# Reading a nanobody interface, one mutant at a time

The surface this nanobody covers is mostly helical, with acidic side chains beside a patch of methionine and aromatic rings. It belongs to immunity protein 8 of a Capnocytophaga polymorphic toxin system.

Target: MKELLFEEDKEYVAIVEASKCRTYIGFIEALNEAFFIHTGQEPHINDTMWYIFSSDVGHRKIKMLFMRSGALKKLPIYDEIIADLIQWKRYWESENAKNQLEWEFC

Starting nanobody: QVQLQESGGGLVQAGGSLRLSCAASAAPGVRLRFGWYRQAPGKERAAAAAAFGGGFFFAADSVKGRFTISRDNAKNTVYLQMNSLKPEDTAVYYCAALRVSSPEDEYWGQGTQVTVSS

Structure prediction before any mutation:
């Protein structure tokens, strides 16, 4: 169960440590930490996305804040992360009109 | 630009399987992200599965355990393996792609009909 309490219409703000986003596995780990996801298994995006974007355990409105992201924006993985975020937004918002995914790099 | 061609749709009995293909054409060196969407009669188009960076794949809750997305990079082709099909899986299935370097641009195939009879 998630540690943060959310009302249906409130935005969940996930603090993502961008310094961990130097590899794709590091990106998954940073997301797991930001969403308090603990699977006991090797990190896998499918499990992470299931926890984040599930009506049973997820939140309708999500904002990801990528903290300390200046170095990340200069790394090749940055384009991969942006492409994933855009794909995830398309997926999530297609599931329900109240669903929202946004992000910010700080 | 990117052009997408779906194939493999058709009529199948409930409990059966079907494999959809999406062949992409794009300039050399273009990196693509793929997703499969479907639109049932009278419903909005919804995501079914997606291929992400790092070789990872996702399947939506409604099809998890039954649908698997895969990719053949040599053929620039993505597949949707659909098992244990149900009548409620009846829809037009669309392949969608974006370019990693310019992900705001959407590219869509024409769609392929999947009909699951009881």
């Amino acid at each position: 169960m998630k540690e943060l309490l959310f009302e249906e219409d409130k935005e969940y703000v996930a603090i993502v440590e961008a310094s961990k986003c130097r590899t794709y596995i590091g990106f998954i780990e940073a997301l797991n930490e930001a969403f308090f996801i603990h699977t006991g298994q090797e990190p896998h995006i499918n499990d992470t996305m299931w926890y984040i974007f599930s009506s049973d355990v997820g939140h309708r409105k999500i904002k990801m804040l990528f903290m300390r992201s200046g170095a990340l924006k200069k790394l090749p993985i940055y384009d991969e992360i942006i492409a994933d975020l855009i794909q995830w937004k398309r997926y999530w918002e297609s599931e329900n009109a109240k669903n929202q995914l946004e992000w910010e790099f700080c | 630009q990117v052009q997408l061609q779906e194939s493999g749709g058709g009529l199948v009995q409930a409990g059966g399987s079907l494999r959809l293909s999406c062949a992409a054409s794009a300039a050399p060196g273009v990196r693509l992200r793929f997703g499969w969407y479907r639109q049932a009669p009278g419903k909005e188009r919804a995501a079914a599965a997606a291929a992400f960076g790092g070789g990872f794949f996702f399947a939506a809750d409604s099809v998890k355990g039954r649908f698997t997305i895969s990719r053949d990079n040599a053929k620039n082709t993505v597949y949707l393996q659909m098992n244990s099909l149900k009548p409620e899986d009846t829809a037009v299935y669309y392949c969608a792609a974006l370019r990693v370097s310019s992900p705001e641009d959407e590219y869509w195939g024409q769609g392929t009909q999947v009909t699951v009879s009881s």

Every structure and binding verdict here comes from computation, not experiment. Numbering runs sequentially along each chain, without an antibody scheme. Changed residues are the nanobody's, and the partners they touch are the target's. Each mutant is compared with its parent, the best design so far.

## 1. Phe52Lys

Can lysine replace Phe52, a CDR2 ring nestled against target Met49, Asp84, Gln87 and Trp88? The change is predicted to weaken binding greatly, and no reliable pose emerges. Burying a charge probably costs more than nearby Asp84 repays.

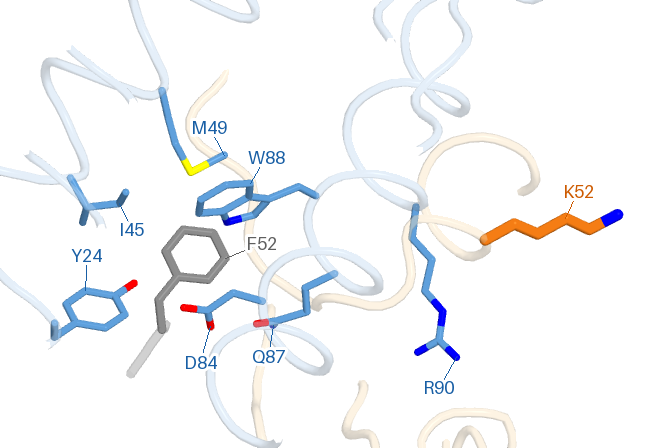
Phe52Lys overlaid on the parent's pose near Met49, Asp84 and Trp88, with the old side chain gray, the new orange and target residues blue. In every panel, a dashed line is a polar contact in that particular model; the text goes by what most predictions agree on, which may be fewer bonds.

## 2. Phe52Trp + Gly54Asn + Phe58Tyr + Leu98Trp

Gly54 grazes Tyr24, Phe58 rests on Met49 and Tyr91, and Leu98 meets Ala83. What if all three grow, along with Phe52? The calculation strongly disfavors this mutant and cannot place it confidently. Crowding is plausible, but no single change can be blamed.

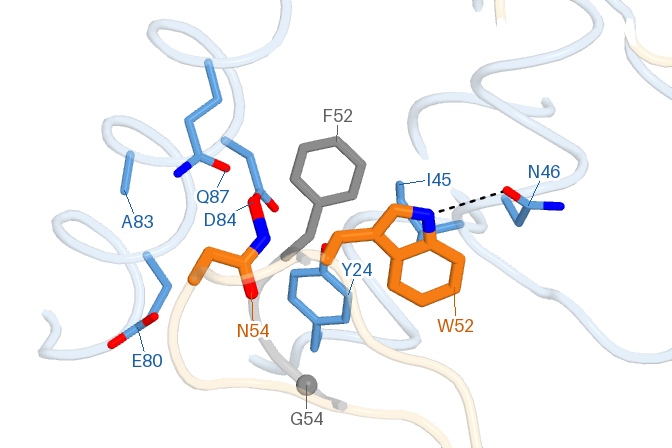
Phe52Trp and Gly54Asn near target Tyr24, Ile45 and Asp84.

## 3. Arg33Asn + Phe52Tyr + Phe57Leu

Arg33 in CDR1 forms salt bridges with Glu80 and Asp84, while Phe57 brushes Asn46. What happens when both shorten and Phe52 gains a hydroxyl? The predicted effect is strongly negative, with no dependable pose. Losing the charge may contribute.

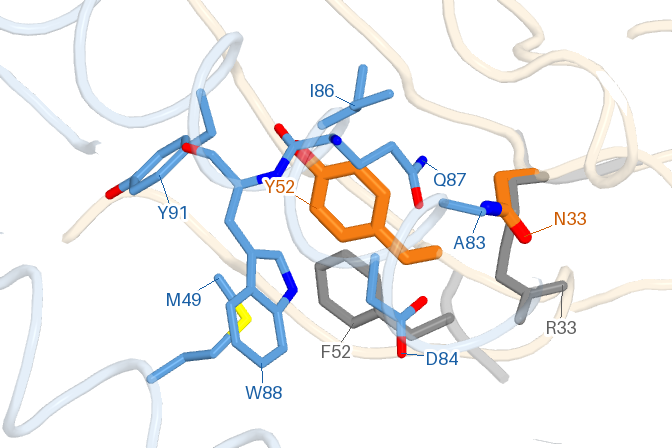
Phe52Tyr and Arg33Asn overlaid on the parent's pose near target Asp84, Gln87 and Trp88.

## 4. Leu98Trp

How does tryptophan alone fare where Leu98, in CDR3, meets Ala83? It underperforms in silico, and its placement is uncertain. The double ring may be too bulky against this helix.

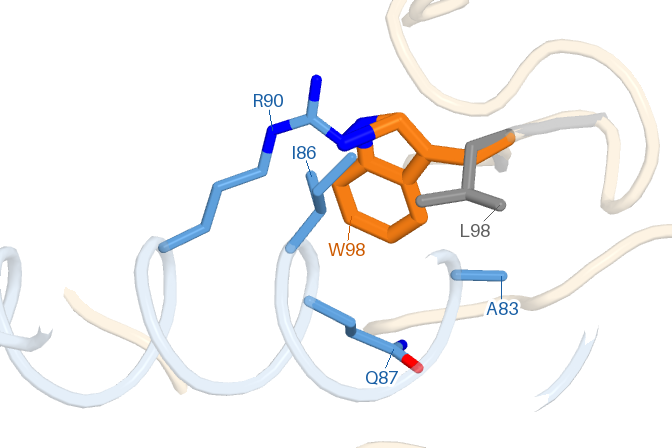
Leu98Trp near target Ala83, Ile86 and Gln87.

## 5. Arg33Asn + Phe58Leu + Leu98Phe

What if salt-bridging Arg33 turns neutral, the ring on Met49 and Tyr91 goes, and a ring appears beside Ala83? Predicted binding weakens sharply. Without a trustworthy pose, contacts cannot apportion the loss.

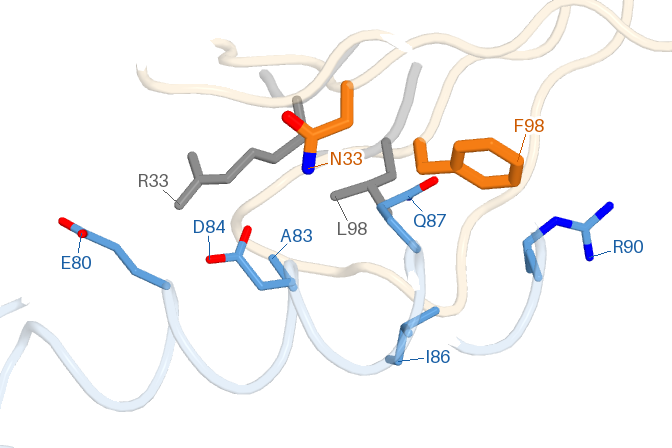
Arg33Asn and Leu98Phe near target Glu80, Ala83 and Asp84.

## 6. Arg33Met

Is a long, uncharged chain enough where Arg33 pairs with Glu80 and Asp84 and leans on Gln87? Methionine is heavily disfavored by the calculation and yields no settled pose. This lone change suggests that charge pairing matters.

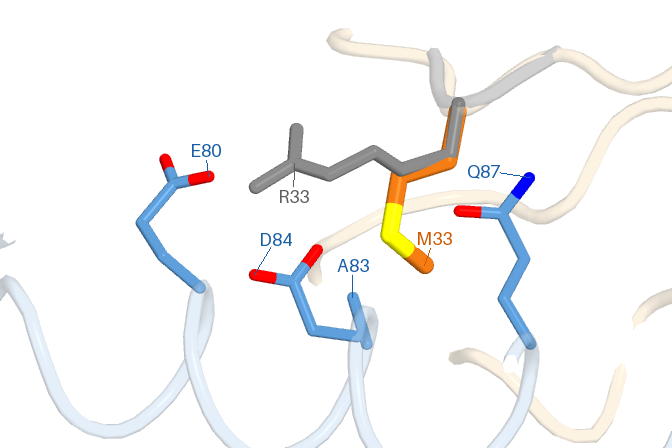
Arg33Met overlaid on the parent's pose near target Glu80, Asp84 and Gln87.

## 7. Arg33Gln

Can polar glutamine serve the same two acids? The predicted effect is negative, though less severe than methionine's. The pose is unresolved, but hydrogen bonding might partly substitute for the salt bridges.

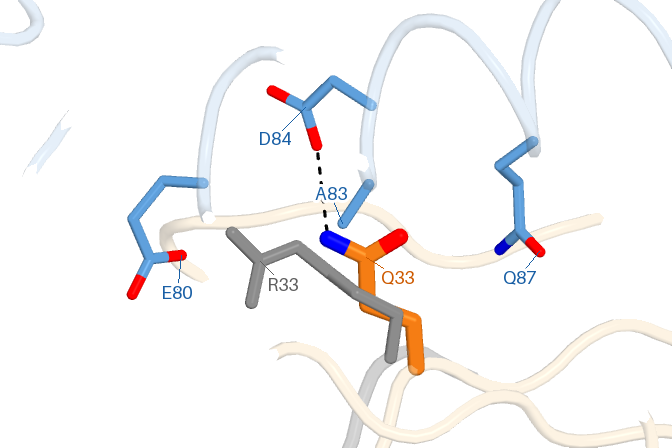
Arg33Gln near target Glu80, Asp84 and Gln87.

## 8. Phe56Leu + Pro103Ala + Asp105Thr

Phe56 lies against Tyr24, Ile28, His44 and Ile45, Pro103 touches Ala83 and Ile86, and Asp105 has no regular partner. What follows from replacing all three? The mutant underperforms in silico and lacks a convincing pose. Reduced packing or a looser CDR3 could be responsible.

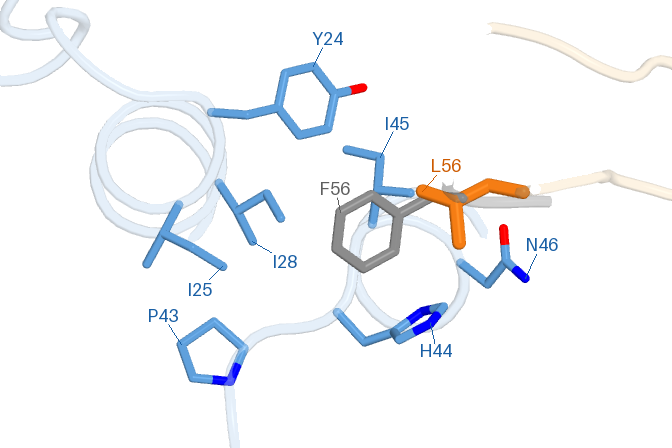
Phe56Leu near target Tyr24, Ile28, His44 and Ile45.

## 9. Arg33His + Phe52Ile + Glu104Trp

Glu104 touches Ile86 and makes a backbone hydrogen bond with Arg90. How does tryptophan do there, with histidine facing the acids and isoleucine facing Trp88? The combination is predicted to weaken binding greatly, leaving its geometry unclear. Histidine, short and mostly neutral, probably cannot reproduce arginine's bridges.

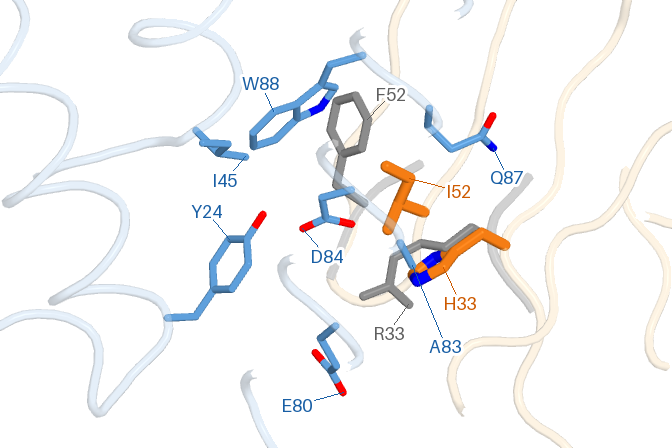
Phe52Ile and Arg33His near target Glu80, Asp84 and Trp88.

## 10. Phe52Thr

Can small threonine take over from the ring against Met49, Asp84, Gln87 and Trp88? It is predicted to strengthen binding, and this mutant becomes the parent. Thr52 keeps Met49 and Trp88, while nanobody Phe56 lets go of Tyr24 and His44. These lost contacts do not explain the gain.

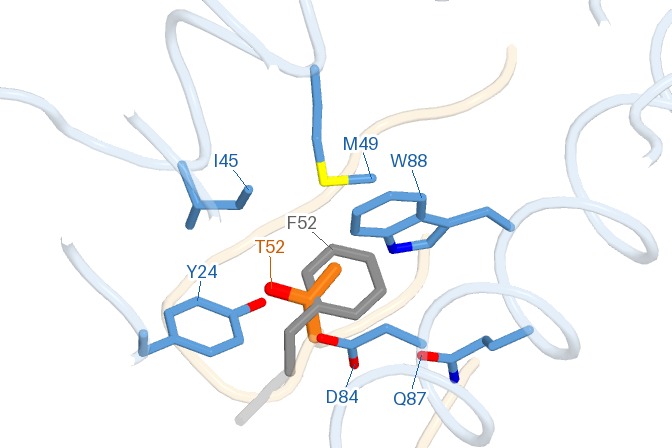
Phe52Thr near target Met49, Asp84, Gln87 and Trp88.

## 11. Thr52Leu + Phe57Ile + Glu106Ile

In this parent, Thr52 touches Met49 and Trp88, Phe57 sits against Met49, Phe53 and Tyr91, and Glu106 forms a salt bridge with Arg90. Do aliphatic replacements suit them? The predicted effect is strongly negative.

Leu52 retains only Trp88, Ile57 trades its packing for a backbone hydrogen bond with Asn46, and Ile106 touches Arg90 without charge pairing. Nanobody Asp61 also loses its hydrogen bond to Ser55. Reduced packing around Met49 may contribute.

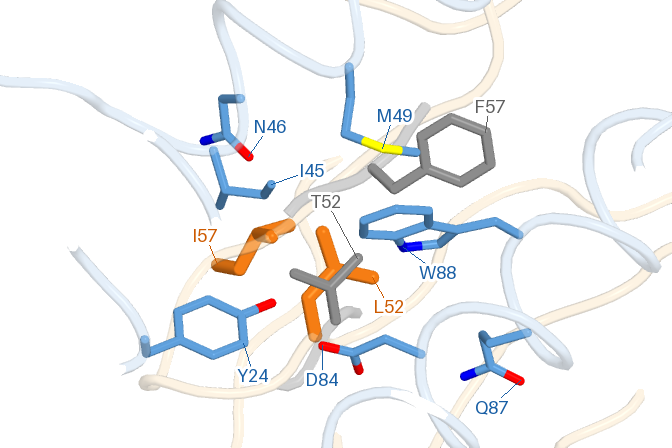
Thr52Leu and Phe57Ile near target Asn46, Met49 and Trp88.

## 12. Phe34Tyr + Ala51Ser + Phe57Tyr + Ala59Phe

Phe34 has a backbone hydrogen bond with Gln87, Ala51 skims that residue, and Phe57 and Ala59 both meet Tyr91. What do three hydroxyls and another ring bring? The mutant underperforms by a wide margin in silico.

Tyr34 and Ser51 behave as before, but Tyr57 swaps its packing for a backbone bond with Asn46, and Phe59 finds no steady partner. Hydrogen bonds to target Ser55 and Arg90 also disappear. The added bulk may unseat CDR2.

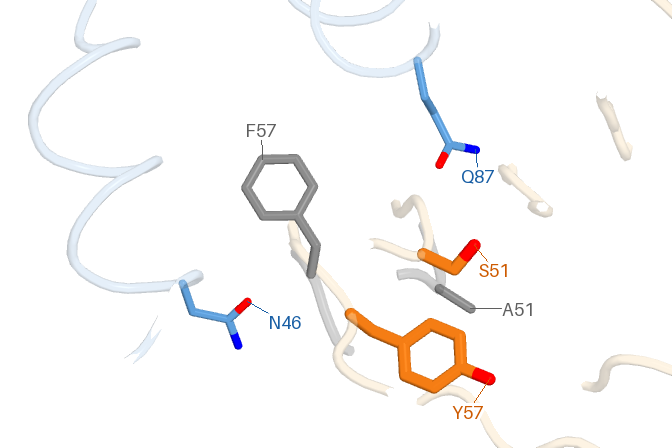
Phe57Tyr and Ala51Ser near target Asn46 and Gln87, with the parent overlaid on the new pose.

## 13. Ala50Ser + Phe57Thr + Leu98Phe

Ala50 contacts Gln87 and Tyr91, Phe57 covers the Met49 patch, and Leu98 now rests on Gln87. What if the first two turn polar and the third aromatic? The calculation favors this mutant, and all three changes carry forward.

The pose shifts. Phe98 spans Ala83 and Gln87, Ser50 only grazes Gln87, and Thr57 has no lasting contact. Nanobody Arg33 and Thr52 gain contacts, while Phe34 and Ala47 lose some. Phenylalanine may fit the helix well, but its contribution is not isolated.

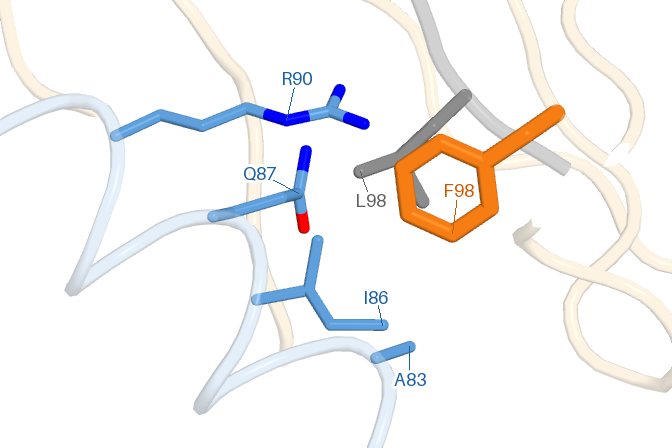
Leu98Phe near target Ala83, Ile86 and Gln87.

## 14. Phe34Tyr + Thr52Phe + Gly54Leu

Thr52 now meets Gln87 and Trp88, Phe34 hardly reaches Gln87, and Gly54 skims Tyr24 and Ile45. How does enlarging all three fare? Predicted binding weakens greatly, and no pose is secure. Both mutants that replace Gly54 do poorly, hinting that the loop needs glycine's flexibility, though neither tests it alone.

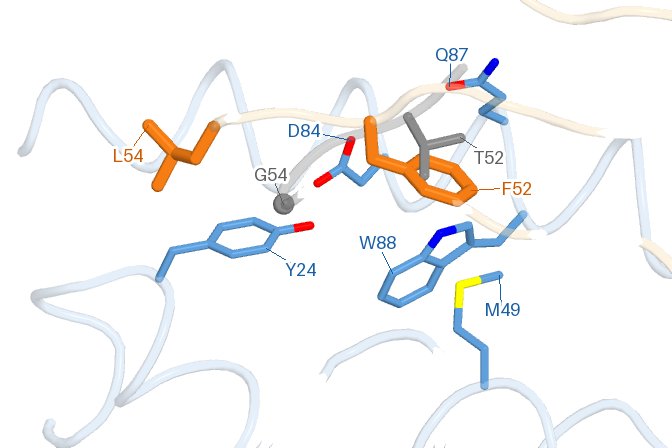
Thr52Phe and Gly54Leu near target Tyr24, Gln87 and Trp88.

## 15. Thr52Phe + Phe56Gly + Arg99Pro + Glu106Leu

Phe56 lies on Ile45, Asn46 and Met49, Arg99 has no stable partner, and Glu106 pairs with Arg90. What if these change as the ring returns beside Trp88? The mutant outperforms its parent in silico and replaces it.

Phe52 regains its original partners, Gly56 scarcely touches the target, and Leu106 lies along Arg90. Nanobody Phe34 recovers its bond with Gln87, and framework Ala46 and Ala47 meet Ser94 and Tyr91, although Arg33 sheds some contacts. Removing one CDR2 ring may let the other settle, but the four changes share the credit.

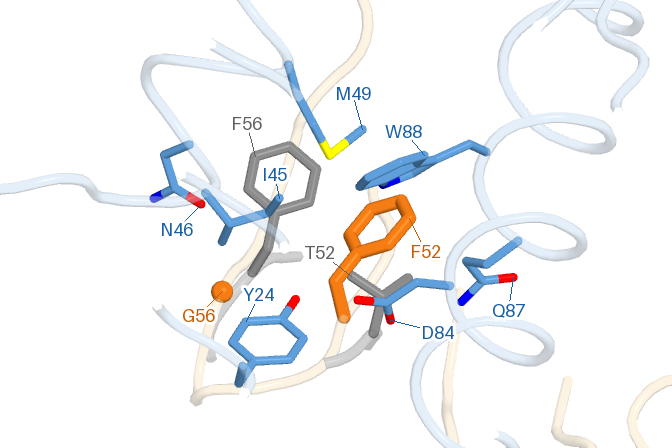
Thr52Phe and Phe56Gly near target Ile45, Met49 and Trp88.

## 16. Ser50Trp + Ala51His + Thr57Leu + Phe58Val

Ser50 touches Gln87, Ala51 and Thr57 make backbone hydrogen bonds with Gln87 and Asn46 respectively, and Phe58 covers target Met49, Trp50 and Tyr91. Can the bulk be redistributed? The predicted effect is negative.

The new tryptophan reaches Gln87 and Tyr91, but both backbone bonds vanish and Val58 meets only Asn46. The added packing probably cannot repay those losses.

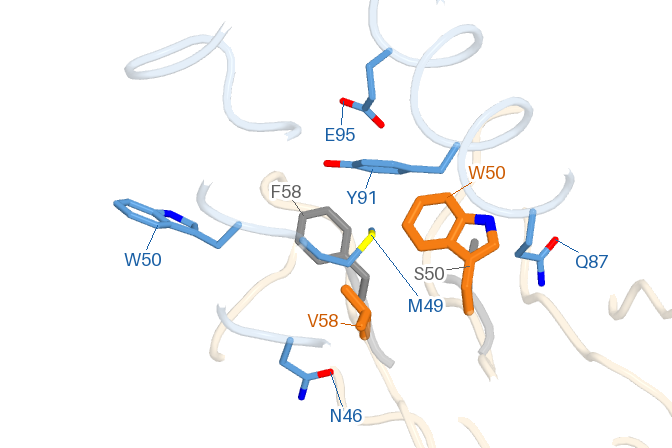
Phe58Val and Ser50Trp near target Met49, Trp50, Gln87 and Tyr91.

## 17. Gly53Ile

Gly53 hydrogen-bonds through its backbone to Tyr24 and Asp84. What does a side chain add? Isoleucine is disfavored by the calculation. It contacts Met49 and Trp88 but gives up both bonds, suggesting that backbone placement matters more here than extra hydrophobic surface.

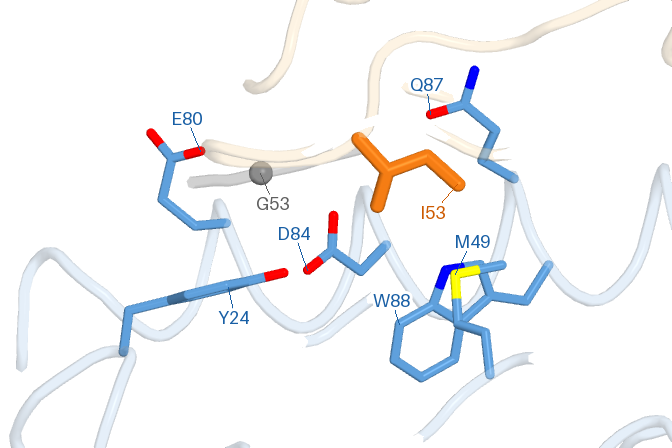
Gly53Ile near target Tyr24, Met49, Asp84 and Trp88.

## What this target wants

Mutant 15 is the best design, carrying Ala50Ser + Phe56Gly + Phe57Thr + Leu98Phe + Arg99Pro + Glu106Leu. It far outperforms the start in silico, with a moderately confident interface.

Final nanobody: QVQLQESGGGLVQAGGSLRLSCAASAAPGVRLRFGWYRQAPGKERAAAASAFGGGGTFAADSVKGRFTISRDNAKNTVYLQMNSLKPEDTAVYYCAAFPVSSPEDLYWGQGTQVTVSS

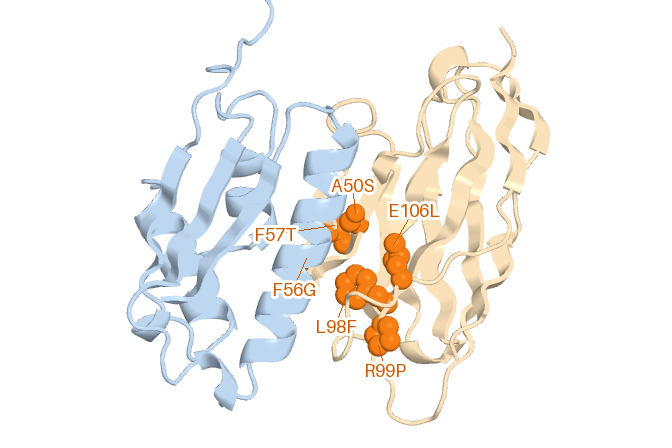
The final complex, with the target pale blue, the nanobody pale orange and side chains that differ from the start as orange spheres.

The predictions favor positive charge facing target Glu80 and Asp84, supplied by nanobody Arg33, with Arg31 also pairing with Glu80. In CDR2, they favor glycine at 53 for backbone hydrogen bonds, and probably phenylalanine at 58 over target Met49, Trp50 and Tyr91. Position 52 takes phenylalanine or threonine against Trp88, depending on its neighbors. In CDR3, the favored design lays nonpolar Phe98, Val100, Pro103 and Leu106 along the target helix from Asp79 to Arg90.

The calculations argue against neutral residues at 33, lysine at 52, isoleucine at 53, tryptophan at 98 and, less certainly, replacing Gly54. Small residues at 56 and 57 are favored only as parts of combinations, so judge them together with the rest of the loop.